Mutating a minibinder against the thioesterase YbgC

The starting design was a 92-residue minibinder whose first strand lay along a strand of its target, the bacterial acyl-CoA thioester hydrolase YbgC. All structures and binding outcomes described here were computed, not measured.

Target sequence: MLETLTPIRVRYAETDAMGIVHHAVYPVWMELGRSEFLRAQGQGYSEWEAQGIFMSVGELKVRYRSPARYDELVQVRTWLKEAGRRRVVFGYEVTRDGQRLAEGESIHIVTGPDGRARVLPDALLAQVAGAVRS

Starting binder: MRKVLLIEYGKNFNLSIKVTREKIFLDFTDKKGNPLLGGPVEVDKDIDAFILIDKNGNKIEPHERLTKEQIREAKKGLRSLKKEFPEFFEKR

Here is the predicted structure of the unmutated complex.
């Protein structure tokens, strides 16, 4: 399972007065895609966190190519670019009917509940290592 | 490509840099989302000069308003974006 596709129907609250999705909404969509991707690998964020392992977002980069509009159906494609003991990197592509609207990348640092750096346990690393895509 | 957004999530603040063909905007927020400079400020396209301009066109003195860490992270982010997307940093 090298990627997930997360469908999102654009809501009115996500758009400005002209019906165009605000740029800050895309990080929220990408978070949803990341959550669904991890769940598809066996254990989602809540199960990782119950084991004391957090993926703290360190950096997010988004490249906007074309706008999304109210009531459009978009797809968030999510995949792992890197999965290591200290960090995980996700890639994202937002499309509408095959047209690329945006793309992004997020870098996550493995931490404990106190925010201090930790090493990803072997079992959790094994969960995601086979899903890494270049 | 119409614009690029970079967000750095720091321990005590978040840094947001938005680059369009026309302008560069920089916004520091605390962890609750409150703006530390009163909102986004414009950065001159000559990023090595690190000239910050408020919404009224007034120059902001970085060392009077930002910590050394904040200035360092802003310069790092701007240089990273210029390296990857140099076309957005040309003065026209």
């Amino acid at each position: 399972m090298l990627e997930t596709l997360t469908p999102i129907r654009v809501r009115y609250a996500e758009t400005d007065a002209m019906g165009i999705v605000h740029h800050a909404v895309y990080p929220v969509w990408m978070e949803l895609g990341r959550s669904e991707f991890l769940r598809a690998q066996g254990q989602g964020y809540s199960e990782w966190e119950a084991q004391g392992i957090f993926m703290s977002v360190g950096e997010l980069k988004v490249r906007y190519r074309s706008p999304a509009r109210y009531d459009e159906l978009v797809q968030v494609r999510t995949w792992l670019k890197e999965a290591g003991r200290r960090r995980v990197v996700f890639g994202y592509e937002v499309t509408r009917d095959g047209q690329r609207l945006a793309e992004g990348e997020s870098i996550h640092i493995v931490t404990g509940p106190d925010g201090r750096a930790r090493v990803l346990p072997d079992a959790l690393l094994a969960q995601v290592a086979g899903a890494v895509r270049s | 490509m119409r614009k690029v957004l970079l967000i750095e999530y720091g321990k005590n603040f978040n840094l947001s840099i938005k680059v369009t063909r026309e302008k560069i905007f920089l916004d520091f927020t605390d962890k609750k989302g409150n703006p530390l400079l009163g909102g986004p400020v414009e950065v001159d396209k000559d990023i090595d000069a690190f000239i910050l301009i408020d919404k009224n066109g007034n120059k902001i003195e970085p060392h009077e308003r930002l910590t050394k860490e904040q200035i360092r992270e802003a310069k790092k982010g701007l240089r990273s974006l210029k390296k990857e997307f140099p076309e957005f940093f040309e003065k026209r």

The binder's Arg2, Lys3, Leu5, Ile7 and Tyr9 formed a ladder of backbone hydrogen bonds with the target's Tyr64, Val62, Leu60 and Gly58. Binder Glu8 sat near target Glu59, while binder Glu84 formed salt bridges with target Lys61 and Arg63.

When E84H was put into the binder, predicted affinity fell sharply. The glutamate, on the binder's helix, had paired with the positive charges of target Lys61 and Arg63, and the variant could not be placed reliably on the target. Histidine carries no negative charge, so it presumably could not replace those salt bridges.

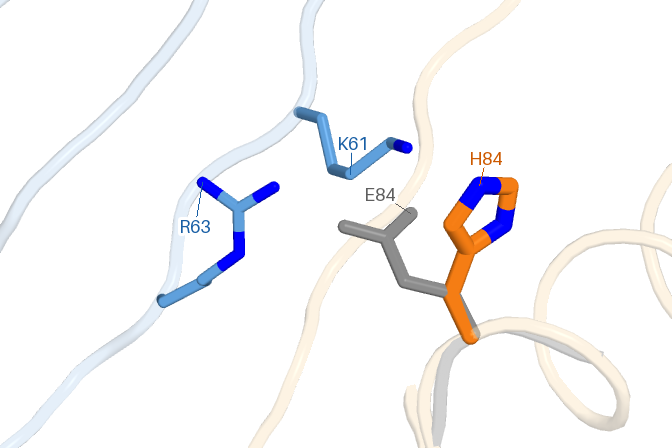
E84H laid onto the earlier design's pose near Lys61 and Arg63, with the old side chain gray, the new one orange and target residues blue. The close-ups each come from a single predicted structure, whose polar contacts are dashed; the discussion ignores those that don't recur across predictions.

The pairing of L5V with E84F was marked as probably a much worse binder than the start. Leu5 had rested against target Tyr64, and valine shortened its reach, while phenylalanine removed the charge at binder position 84. No dependable pose emerged, and neither mutation could be blamed alone.

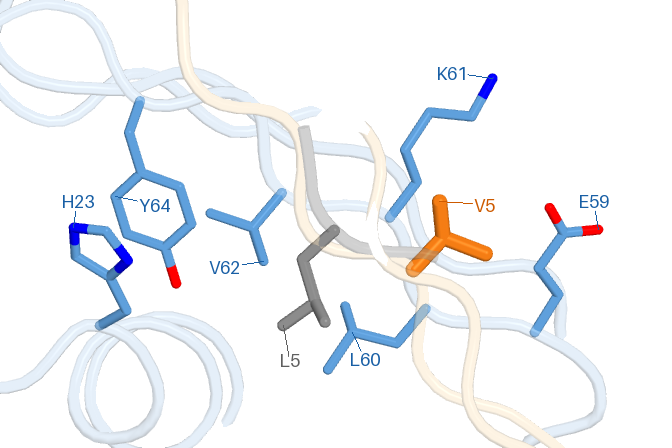
L5V with target His23, Glu59, Leu60, Lys61, Val62 and Tyr64.

The K3G variant was predicted to be a stronger binder than the start. At the beginning of the binder's first strand, glycine kept the backbone hydrogen bond to target Tyr64 but gave up lysine's packing against that residue. Removing the side chain may have let the strand settle more comfortably. K3G was carried forward.

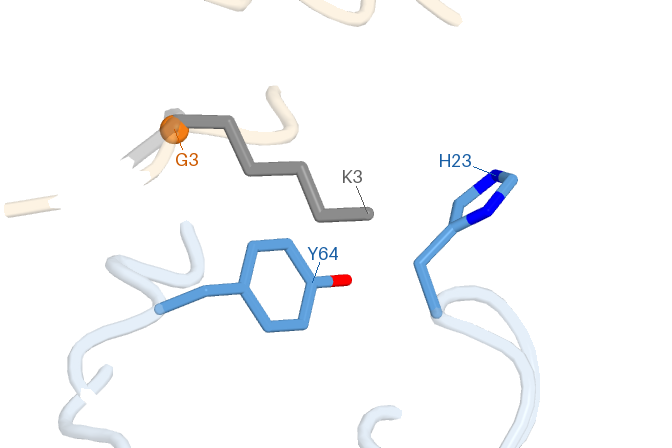
K3G with target His23 and Tyr64.

With L5Y and Y9D in place, the binder was expected to fall far short of the best design so far. Leu5 had touched target His23 and Tyr64, and Tyr9 had covered target Val57, Gly58 and Glu59. The variant's placement was uncertain. Tyrosine may have crowded position 5, or aspartate may have been repelled by Glu59, but the effects were not separated.

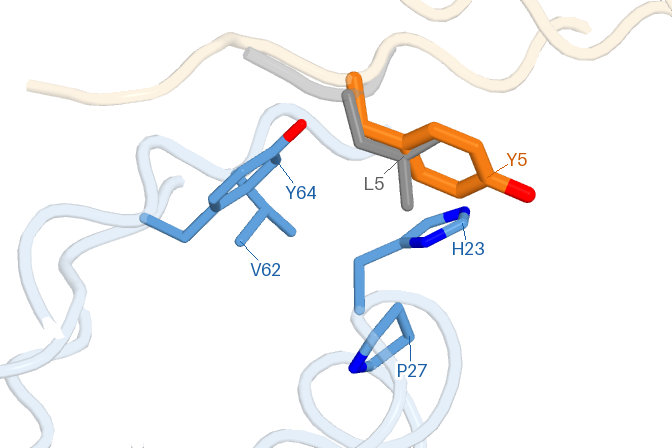
L5Y with target His23, Pro27, Val62 and Tyr64.

When it came to M1W with I7F, modelled binding got much worse. Met1, at the binder's tip, had leaned on target Arg63, and Ile7 on target Leu60. Both became bulkier aromatic residues that might not have fitted, though without a trustworthy pose the cause stayed open.

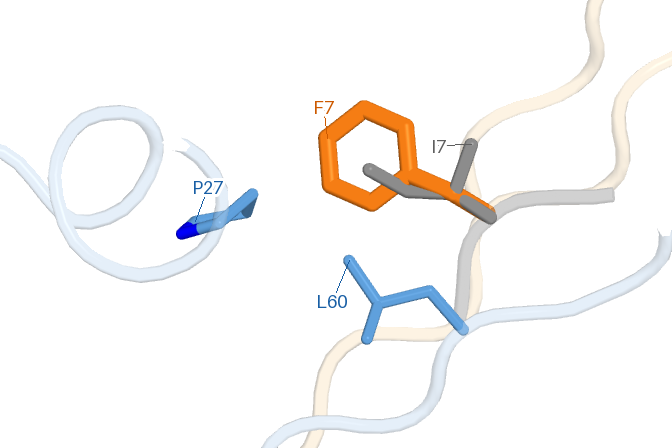
I7F with target Pro27 and Leu60.

Relative to the best design so far, F85Y made for a far poorer predicted binder. Either ring at this loop position lay against target Arg63, although binder Leu6 lost its contact with target Lys61 in the variant. These contacts did not explain why one added hydroxyl cost so much.

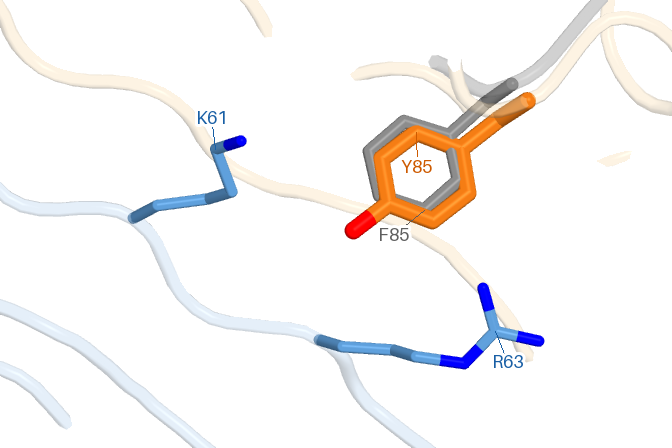
F85Y with target Lys61 and Arg63.

When E8L went into the binder, predicted affinity rose sharply. Glu8, on the first strand, had held a negative charge close to the target's negative Glu59, whereas leucine packed against that residue. Relief of the repulsion was the likely benefit, since paired strands hold neighbouring side chains close together. E8L was kept alongside K3G.

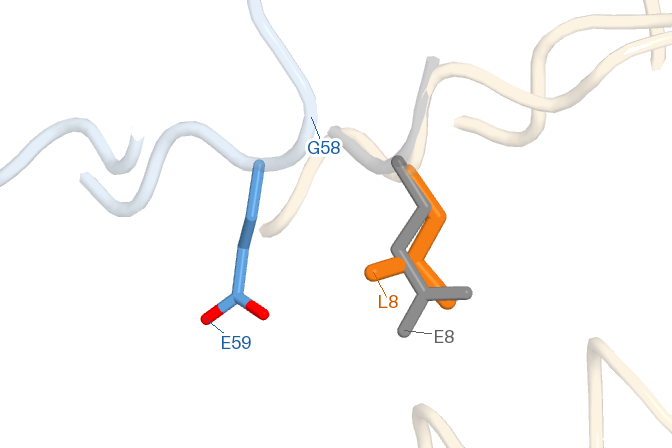
E8L with target Gly58 and Glu59.

Y9F together with K18F was rated as probably a better binder. Phe9 preserved the tyrosine's contacts with target Val57, Gly58 and Glu59. On the binder's second strand, Lys18 had touched only target His23, while Phe18 reached Tyr64 as well, plausibly because its ring suited those two aromatic neighbours. Both mutations were carried forward, although this variant alone could not divide the credit.

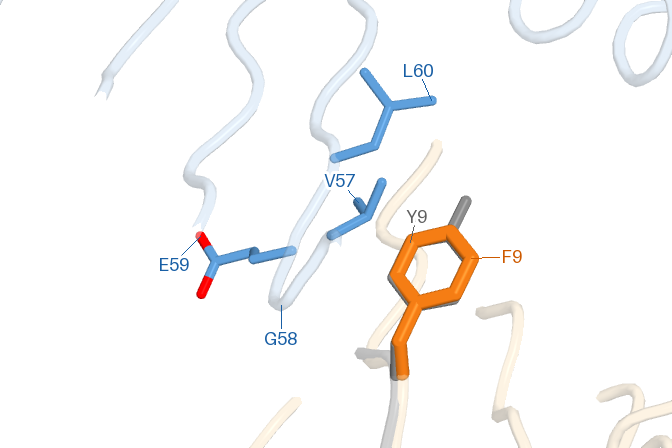
Y9F with target Val57, Gly58, Glu59 and Leu60.

The variant with R2E and L5V was computed to bind more weakly than the best design so far. Arg2, in the binder's opening loop, had only grazed target Tyr64 and Arg65, and Glu2 gained a salt bridge with target Arg63. Val5, however, kept its backbone bond and Tyr64 contact while losing leucine's packing on target His23, Pro27 and Val62. Binder Ile7 also parted from Pro27, and binder Phe18 from Tyr64. The lost packing may have outweighed the new charge pair.

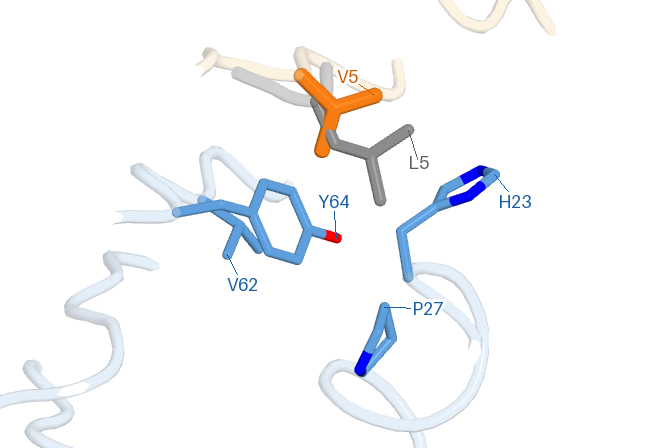
L5V with target His23, Pro27, Val62 and Tyr64.

With L8Y and F9Y in place, the binder roughly matched the best design so far in predicted affinity. Tyr8 merely brushed target Gly58, where leucine had rested on Glu59, and Tyr9 made the same contacts as phenylalanine. This suggested that packing at position 8 mattered little. Neither mutation was kept.

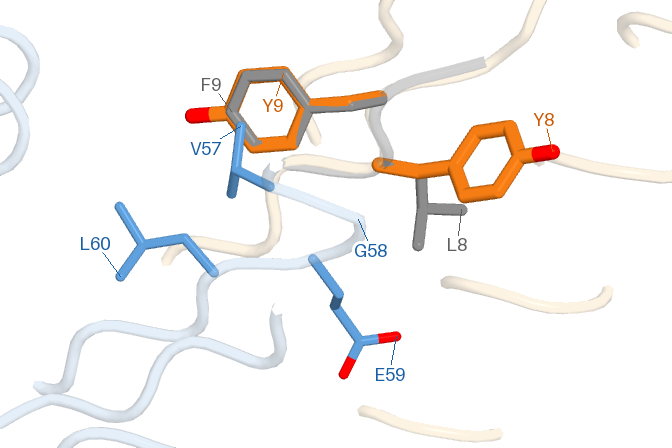
L8Y and F9Y with target Val57, Gly58, Glu59 and Leu60.

As for L8P, modelled binding got far worse. Leucine had lain against target Glu59, and the proline variant found no convincing pose. Proline lacks an amide hydrogen and restricts the backbone, so it probably distorted the strand between binder Ile7 and Phe9, both of which had hydrogen bonded to the target.

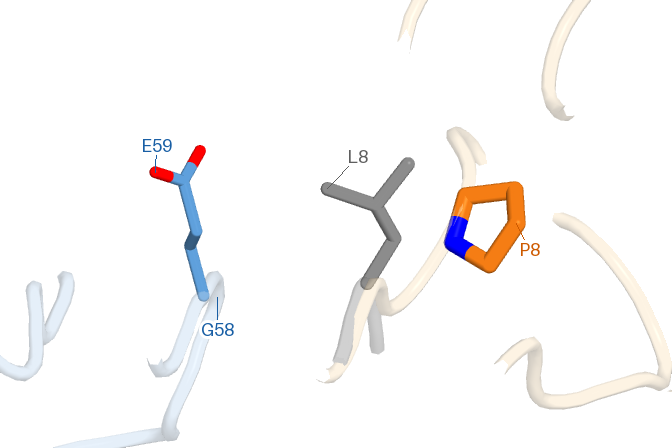
L8P laid onto the earlier design's pose, with target Gly58 and Glu59.

Compared with the best design so far, L8V gave an about equivalent predicted binder and was not retained. Valine gave up the contact with target Glu59 and only skimmed Gly58. This supported the idea that the earlier gain at position 8 came mainly from removing the negative charge.

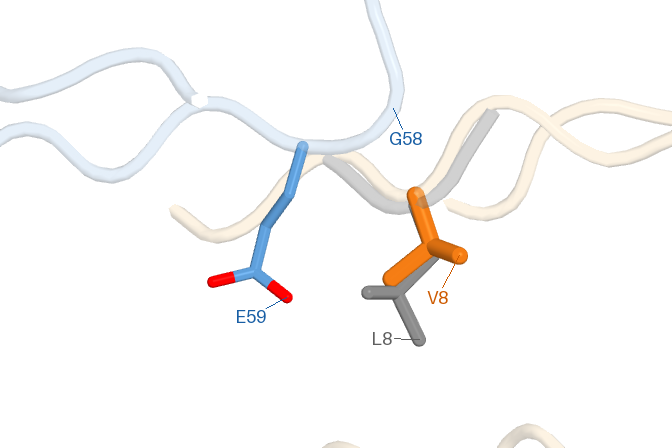
L8V with target Gly58 and Glu59.

When F9Y was introduced alone, predicted affinity held, and Phe9 stayed. Both residues covered target Val57, Gly58 and Glu59 and made the backbone bond to Gly58. Because this variant undid Y9F while keeping K18F, it pointed to Phe18 as the source of that pair's gain.

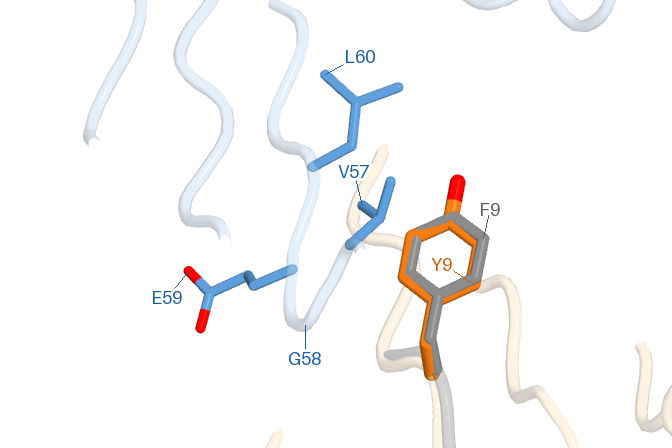
F9Y with target Val57, Gly58, Glu59 and Leu60.

I7V came out as probably a neutral change and was left behind. The smaller valine kept the backbone hydrogen bond with target Leu60 but lost isoleucine's packing against Pro27 and Leu60. Both residues favor strands, and the backbone pairing seemed to matter more here than the extra carbon.

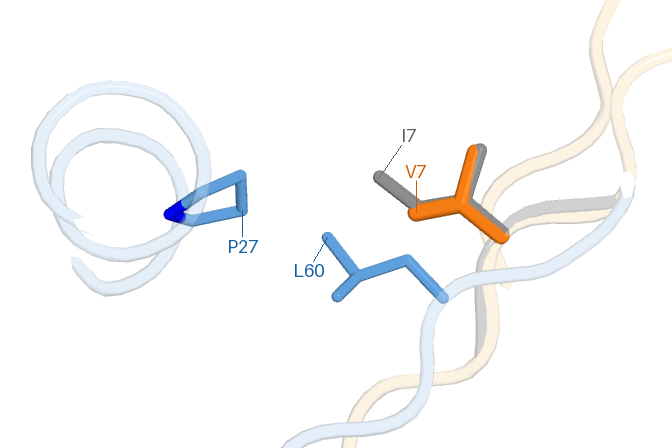
I7V with target Pro27 and Leu60.

The F88V variant was about level with the best design so far in computed binding, so it was not adopted. Phe88, in the binder's closing loop, had rested on target Arg63, which valine scarcely reached. That contact apparently contributed little.

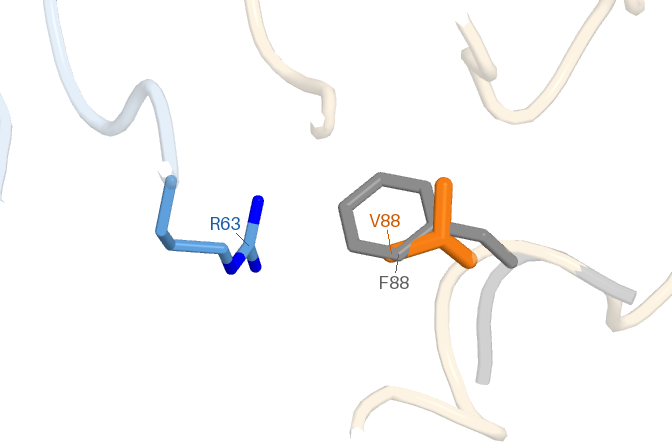
F88V with target Arg63.

With G3V in place, the binder was predicted to underperform the best design so far. Valine kept the backbone bond to target Tyr64 and added packing against it, but binder Leu5, Ile7 and Phe18 lost their respective contacts with target His23, Pro27 and Tyr64. As with lysine, a side chain here may have kept neighbouring residues from seating fully.

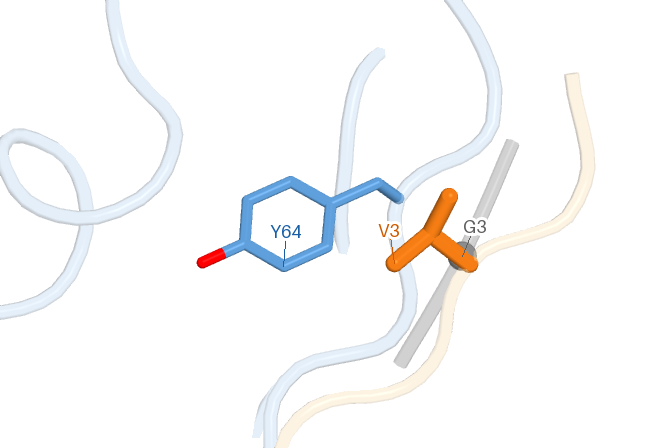
G3V with target Tyr64.

In the case of F85E, modelled binding stayed about where it was, and the mutation was not kept. Phenylalanine had touched target Arg63, whereas glutamate packed against both Lys61 and Arg63 and formed salt bridges with them. Meanwhile binder Val4 shifted from Arg63 to Lys61, binder Leu6 lost Lys61, and binder Glu87 lost its salt bridge with Arg63. The gains and losses plausibly cancelled.

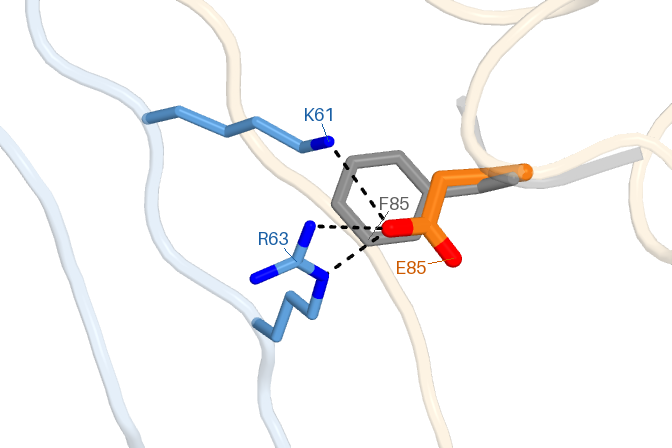
F85E with target Lys61 and Arg63.

The best design overall carried K3G, E8L, Y9F and K18F. It was predicted to bind far better than the start, and its interface was modelled with confidence.

Final binder: MRGVLLILFGKNFNLSIFVTREKIFLDFTDKKGNPLLGGPVEVDKDIDAFILIDKNGNKIEPHERLTKEQIREAKKGLRSLKKEFPEFFEKR

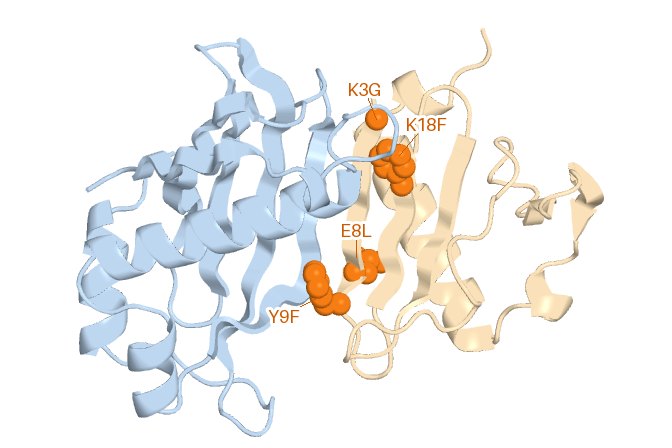
The whole final complex, with the target pale blue, the binder pale orange and the side chains that differ from the start as orange spheres.

For this target, the predictions favored a binder strand paired with the stretch from Gly58 to Tyr64 through the backbone of binder positions 3, 5, 7 and 9. They preferred glycine at 3, leucine at 5 against target His23, Pro27, Val62 and Tyr64, and phenylalanine at 18 beside His23 and Tyr64. Position 7 accepted isoleucine or valine, and position 9 phenylalanine or tyrosine. Position 8 did best with an uncharged, strand-compatible residue next to target Glu59, and position 84 with glutamate facing target Lys61 and Arg63.

The predictions argued against glutamate or proline at binder position 8, lysine or valine at 3, replacing the acid at 84, and tyrosine at 85, although glutamate was tolerated there. Valine or tyrosine at 5, phenylalanine at 7 and aspartate at 9 also called for caution, though each appeared only alongside another mutation.